# Nanobody variants against a bacteriocin immunity protein

The target is a bacteriocin immunity protein from Lactobacillales, or possibly one domain of it. The binder is a nanobody (VHH) of 125 residues, directed at a helical surface.

Target sequence: MANQSKEYVHNLYNSISHSDLTNVEDLKEVLLNVYSTLDDPQENVSLINRLVNYIYLTAITEKIKFNEEQQNLISKLNDIG

Starting nanobody: QVQLVESGGGSVQAGGSLRLSCAASGNTSSINAMGWFRQGPGKEREGVASILLIVDAKYYTDSVKGRFTISQDNAKNTIYLQMNSLKPEDTAMYFCAGRPSLRLRRLRVSEFEYWGRGTQVTVSS

Predicted structure:
Amino acid sequence: MANQSKEYVHNLYNSISHSDLTNVEDLKEVLLNVYSTLDDPQENVSLINRLVNYIYLTAITEKIKFNEEQQNLISKLNDIG
Amino acid sequence: QVQLVESGGGSVQAGGSLRLSCAASGNTSSINAMGWFRQGPGKEREGVASILLIVDAKYYTDSVKGRFTISQDNAKNTIYLQMNSLKPEDTAMYFCAGRPSLRLRRLRVSEFEYWGRGTQVTVSS
């Protein structure tokens, strides 16, 4: 369960990177920053919760429309938090 | 109605350490990122470090990586800058800054709306 959060963050970064989304530069940098922080799974639940909040807020302000794969990854992160 | 107040500046010998603090007060719920900037004599104000508060994402200018650490205490609405291995070229007035936007332009002066009055750091050789 906690080990999966690092995998989901990594997969989300890759999915966004291989898509044609615009205005995602800040989001991608945040995902990399969080990924490097998730080395200790016991400390991460609160961070994942806040990351999901950041993702939803950023999507509204930058008008990002995630595809089905990306929405599923965000949903799995939300279930952890 | 946001107020930022820096503290912890002073004089130190090269190789020494200082810890700066910046306490935010007023409408602090409007602040999404905070950072440290500095201005040396005759130089432009430059970004040193910033932090996106909600996710604790941290960014540093290249000249301070490995020596300086930005951190936050969310309960106190305060950020810190731990400055280690100080060099004479780190001598500057250090300013705390904050911005309401979630947009991450990390270290650009133009992206920060709120500013403290600054605290002087002097590093002698």

Numbering is sequential along each chain and follows no antibody scheme. The target site combines acidic residues (Asp26, Glu29, Glu62), nonpolar and aromatic ones (Val30, Leu47, Leu51, Tyr54, Leu57), and the polar or basic Asn33, Arg50, Asn53 and Thr58. The starting binder meets it through CDR2 and CDR3, with CDR3 Arg103 and Arg106 forming salt bridges to target Glu62 and Glu29, respectively.

All structures, and all verdicts on whether binding rises, falls or holds, come from computation rather than measurement. Every mutation is in the binder, and each variant is built on and compared with the current lead, initially the starting nanobody.

## 1. p.Ala57Leu

With p.Ala57Leu in CDR2, the modelled interface improves, and this variant becomes the current lead. Like alanine, leucine rests against target Asn33, but its larger side chain plausibly covers more surface. Binder Tyr59 gains a hydrogen bond to target Glu29, while binder Ile54 and Leu104 gain contacts with target Asn53 and Glu29, respectively. These gains appear to outweigh the loss of binder Val55's contact with target Leu51 and of binder Lys58's backbone hydrogen bond to target Asn33.

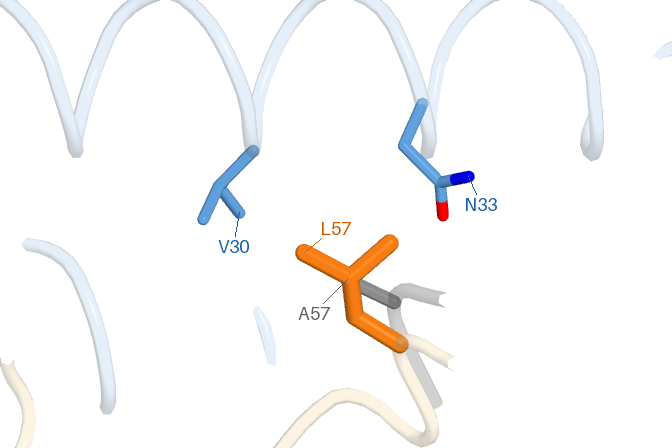
Close-up of p.Ala57Leu with target Val30 and Asn33, showing the old side chain in gray, the new one in orange and target residues in blue. Dashes in these pictures mark polar contacts in a single prediction; the text counts only contacts that most of the models share.

## 2. p.Arg99Lys and p.Ser110Gly

Combining p.Arg99Lys and p.Ser110Gly in CDR3 makes the modelled interface deteriorate sharply. Neither original residue has a steady target contact, yet the variant cannot be placed on the target with confidence. This pair alone does not reveal which mutation is responsible.

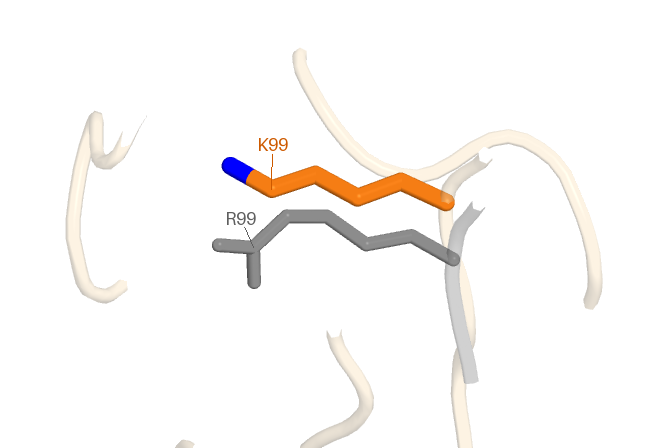
Close-up of p.Arg99Lys, with no target residue near enough to draw.

## 3. p.Arg99Lys

On its own, p.Arg99Lys also causes a large deterioration, again without a reliable binding pose, so it is enough to account for the previous result. Lysine keeps the charge but lacks arginine's guanidinium group, which may support the shape of CDR3 through hydrogen bonds within the binder.

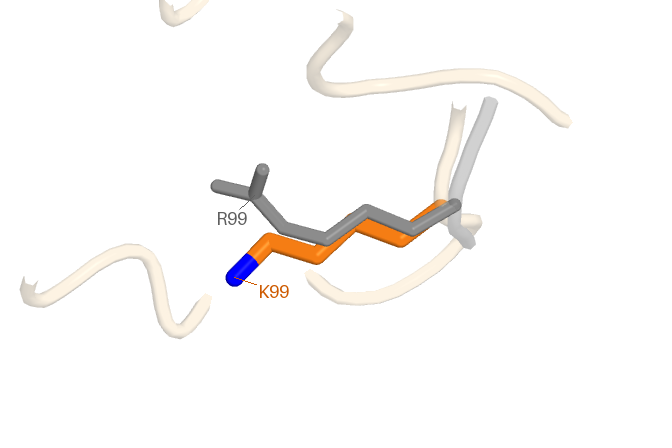
Close-up of p.Arg99Lys, with no target residue in range.

## 4. p.Ser30Ile and p.Ala33Gly

The CDR1 pair p.Ser30Ile and p.Ala33Gly leaves the modelled interface essentially unchanged. Neither position engages the target steadily before or after mutation, and the current lead stays.

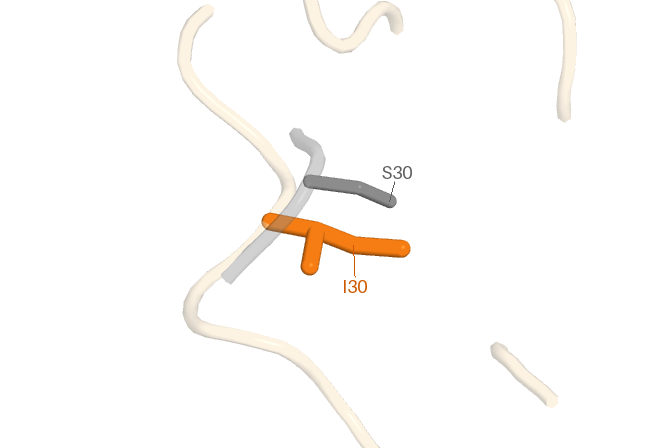
Close-up of p.Ser30Ile, with no target residue close enough to show.

## 5. p.Ile54Tyr and p.Arg106Asn

When p.Ile54Tyr in CDR2 accompanies p.Arg106Asn in CDR3, the modelled interface deteriorates severely and no dependable pose emerges. In the current lead, binder Ile54 lies against target Asn53 and Tyr54 and makes a backbone hydrogen bond to target Arg50. A bulky ring may fit poorly there, and neutral asparagine cannot replace binder Arg106's salt bridge to target Glu29. Either or both could be the cause.

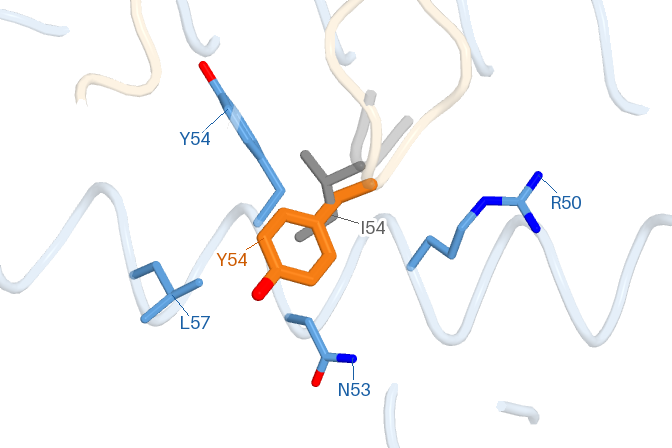
Close-up of p.Ile54Tyr with target Arg50, Asn53, Tyr54 and Leu57.

## 6. p.Ser30Ile

Alone, p.Ser30Ile makes no appreciable difference to the modelled interface. Neither the small polar side chain nor its hydrophobic replacement holds a contact with the target.

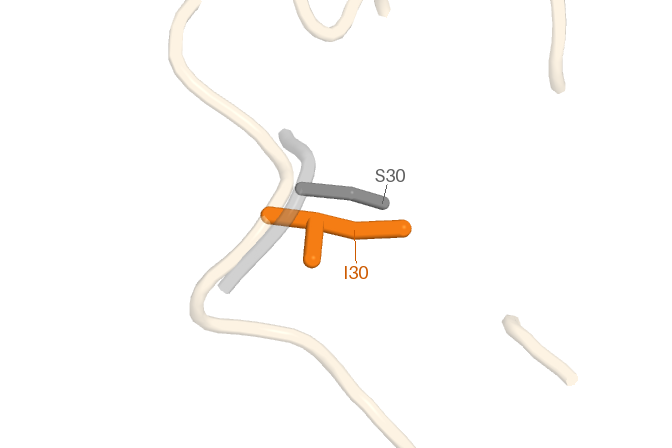
Close-up of p.Ser30Ile, with no target residue in range.

## 7. p.Ala33Gly

The modelled interface holds steady with p.Ala33Gly. Removing this CDR1 methyl group neither breaks nor creates a lasting target contact at that position.

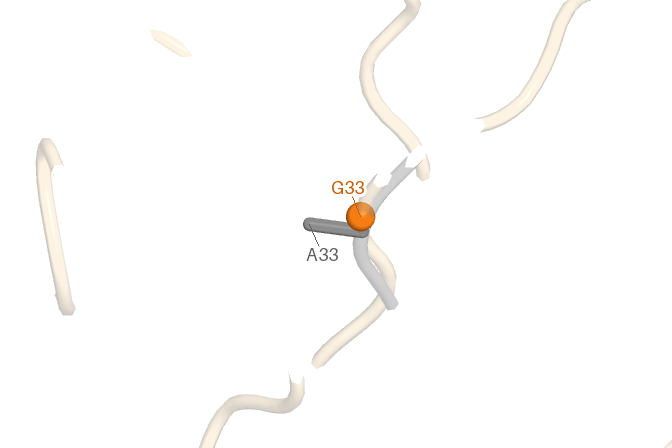
Close-up of p.Ala33Gly, with no target residue near enough to draw.

## 8. p.Glu113Asp

After p.Glu113Asp in CDR3, the modelled interface is about the same. The mutation shortens the side chain while keeping its charge, and neither acid has a steady partner on the target.

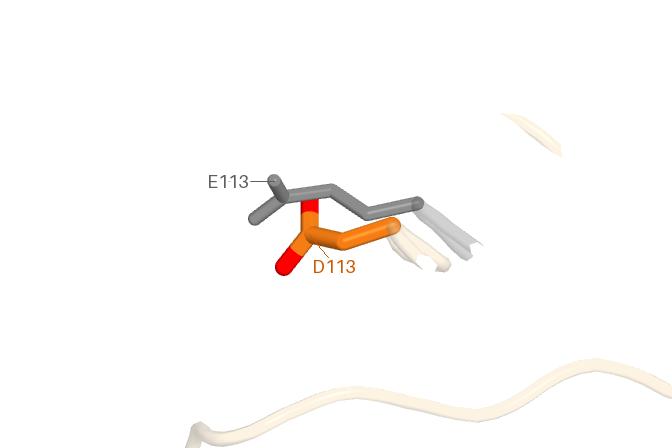
Close-up of p.Glu113Asp, with no target residue in range.

## 9. p.Leu104Val

With p.Leu104Val in CDR3, the modelled interface neither improves nor deteriorates noticeably. Valine keeps the backbone hydrogen bond and packing with target Asp26 but loses leucine's contact with target Glu29. A new salt bridge from binder Arg103 to target Asp26 may compensate. The current lead retains leucine.

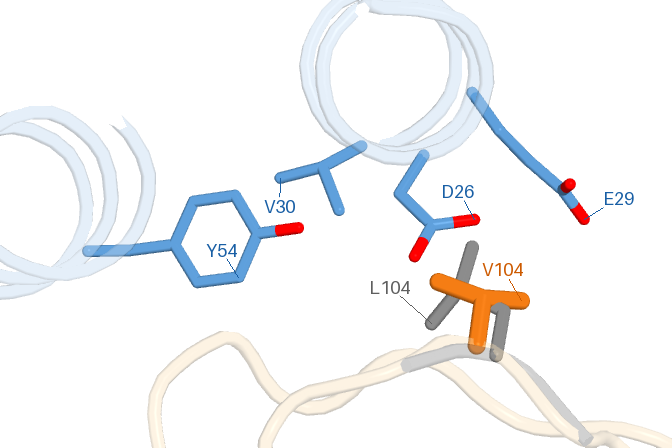
Close-up of p.Leu104Val with target Asp26, Glu29, Val30 and Tyr54.

## 10. p.Asp56Gly and p.Ser110Gly

Together, p.Asp56Gly in CDR2 and p.Ser110Gly in CDR3 improve the modelled interface, and both are carried forward. Binder Asp56 only grazed target Arg50, and binder Ser110 had no steady contact. Neither glycine engages the target, and binder Val55 loses its contact with target Tyr54, so the contacts do not explain the gain. Extra backbone freedom may help the loops settle, but neither mutation can be credited individually.

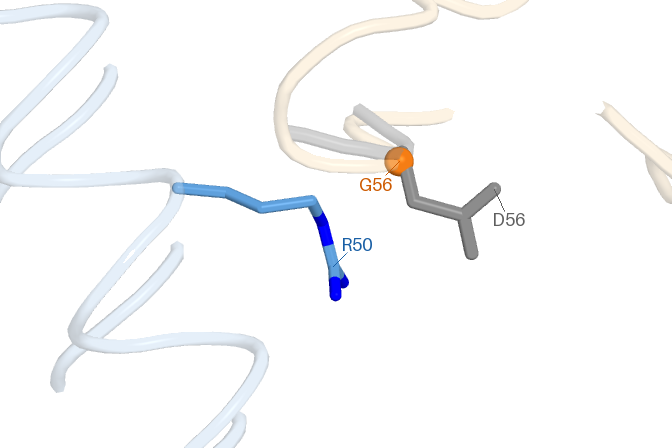
Close-up of p.Asp56Gly with target Arg50.

## 11. p.Pro100Gly

The modelled interface improves with p.Pro100Gly in CDR3, giving a new current lead. Neither residue makes a steady target contact, but binder Tyr59 now leans against target Glu29 as well as hydrogen bonding to it. Releasing proline's backbone constraint may let the nanobody seat more closely.

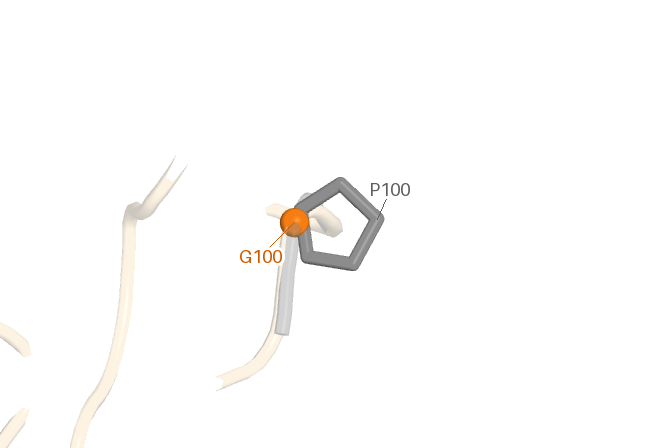
Close-up of p.Pro100Gly, with no target residue close enough to show.

## 12. p.Ala33Gly

Introduced into the current lead, p.Ala33Gly makes the modelled interface deteriorate. The position still lacks steady target contacts, so these offer no explanation. The same mutation was neutral earlier, suggesting that the alanine matters more once the loops carry three additional glycines.

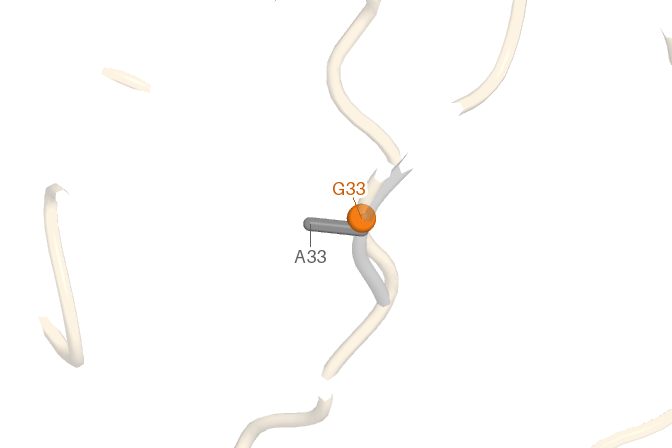
Close-up of p.Ala33Gly, with no target residue in range.

## 13. p.Arg99Lys and p.Glu113Asp

Pairing p.Arg99Lys with p.Glu113Asp brings a large deterioration of the modelled interface. Neither position binds the target directly, but binder Leu104 loses a contact with target Val30 that the current lead has acquired. This hints at a displaced CDR3, without separating the two mutations.

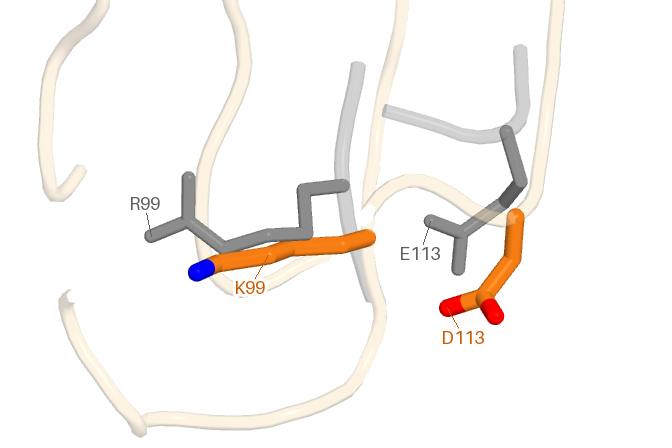
Close-up of p.Arg99Lys and p.Glu113Asp, with no target residue near enough to draw.

## 14. p.Ser30Ile and p.Arg99Lys

With p.Ser30Ile and p.Arg99Lys, the modelled interface deteriorates markedly. Both positions remain without steady target contacts, and a new contact between binder Leu57 and target Val30 does not rescue the variant. The earlier single mutations point to the lysine as the likelier cause.

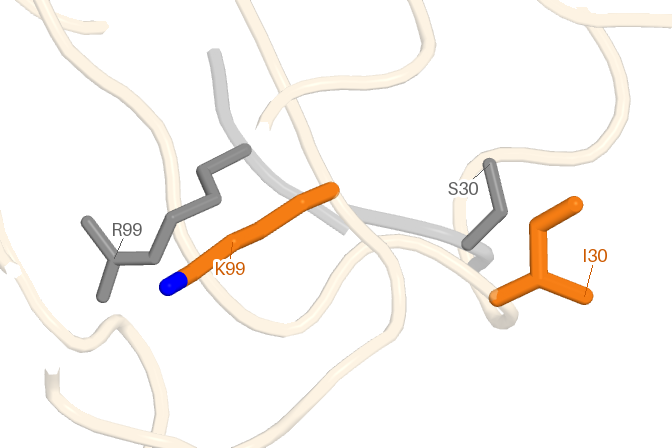
Close-up of p.Ser30Ile and p.Arg99Lys, with no target residue in range.

## 15. p.Tyr59Asn and p.Arg106Leu

The combination of p.Tyr59Asn in CDR2 and p.Arg106Leu in CDR3 causes the modelled interface to deteriorate. Target Glu29 loses both the tyrosine's hydrogen bond and packing and the arginine's salt bridge. Asparagine is probably too short to reach it, and leucine has no charge to offer. Binder Leu57 gains a contact with target Val30, evidently too little to compensate. The cost cannot be divided between the mutations.

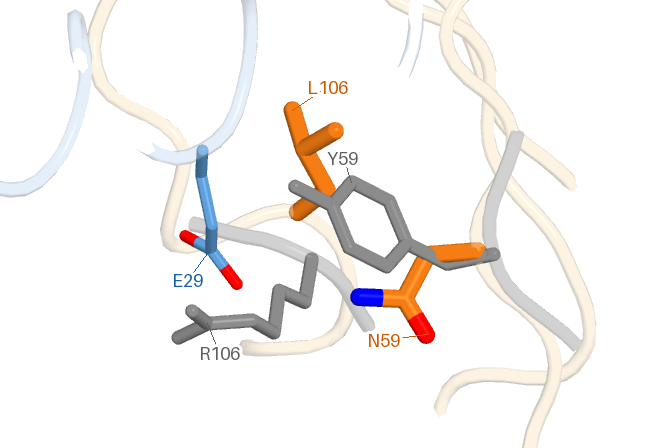
Close-up of p.Tyr59Asn and p.Arg106Leu with target Glu29.

## 16. p.Arg99Lys

Applied singly to the current lead, p.Arg99Lys makes the modelled interface deteriorate sharply. Neither side chain holds a target contact, but binder Leu104 again loses target Val30. Every variant carrying this lysine fares far worse, consistent with a structural role for the arginine in CDR3.

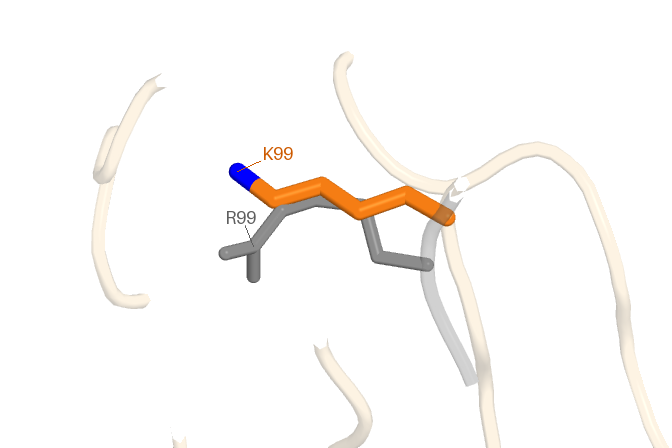
Close-up of p.Arg99Lys, with no target residue close enough to show.

## 17. p.Glu113Asp

In the current lead, p.Glu113Asp produces a severe deterioration, leaving the modelled complex without a trustworthy pose. Binder Glu113 has no steady target contact, and the same mutation was tolerated earlier. One possibility is that the more flexible CDR3 now relies on an internal interaction that the shorter aspartate cannot make.

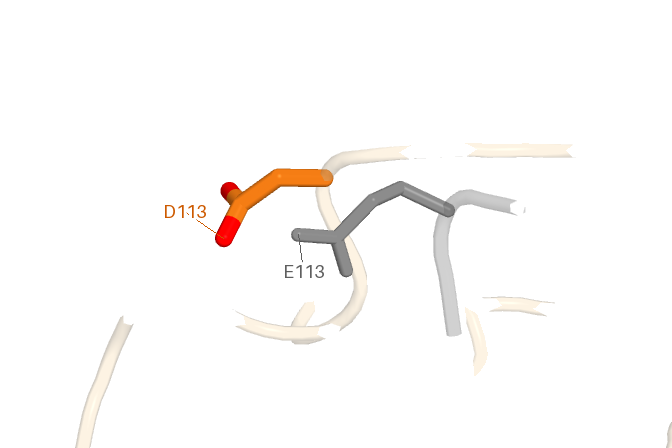
Close-up of p.Glu113Asp, with no target residue in range.

## 18. p.Val55Met

With p.Val55Met in CDR2, the modelled interface deteriorates. Valine touches only target Val30, whereas methionine also reaches target Arg50, Leu51 and Tyr54. However, binder Tyr59 no longer rests against target Glu29. The longer side chain may disturb the seating of CDR2 by more than its extra contacts repay.

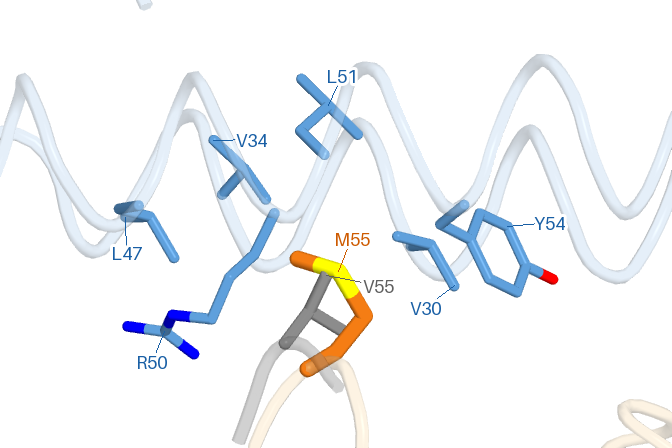
Close-up of p.Val55Met with target Val30, Val34, Leu47, Arg50, Leu51 and Tyr54.

## Final design and interface preferences

The best design is variant 11, carrying p.Asp56Gly, p.Ala57Leu, p.Pro100Gly and p.Ser110Gly. Its modelled interface is confidently predicted and greatly improved over the start.

Final nanobody: QVQLVESGGGSVQAGGSLRLSCAASGNTSSINAMGWFRQGPGKEREGVASILLIVGLKYYTDSVKGRFTISQDNAKNTIYLQMNSLKPEDTAMYFCAGRGSLRLRRLRVGEFEYWGRGTQVTVSS

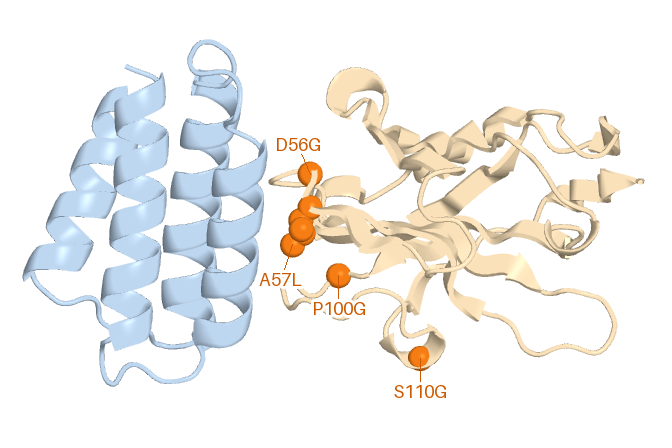
The whole final complex, with the target in pale blue, the binder in pale orange and side chains that differ from the start as orange spheres.

The predictions favor a binder with aliphatic side chains along the target helices. In CDR2, Leu52 meets target Tyr54, Ile54 meets target Arg50, Asn53 and Tyr54, Val55 meets target Val30, and Leu57 meets target Asn33. In CDR3, Leu102 covers target Tyr54, Leu57 and Thr58, while Leu104 covers target Asp26, Glu29 and Val30. Size matters by position: leucine is preferred to alanine at binder position 57, valine to methionine at 55, and valine was tolerated at 104 in an earlier lead.

The favored design also gives the target's acids long hydrogen-bonding or positive partners, with binder Tyr59 and Arg106 at target Glu29 and binder Arg103 at target Glu62. Backbone hydrogen bonds join binder Ile54 to target Arg50 and binder Leu104 to target Asp26.

Away from direct contact, the predictions favor glycine at binder position 100 and at 56 and 110 as a pair, while keeping binder Ala33, Arg99 and Glu113. They argue against lysine at binder position 99, against stripping target Glu29 of its partners, and against combining tyrosine at binder position 54 with asparagine at 106. They also caution against assuming that a mutation tolerated in one lead will be tolerated in the next.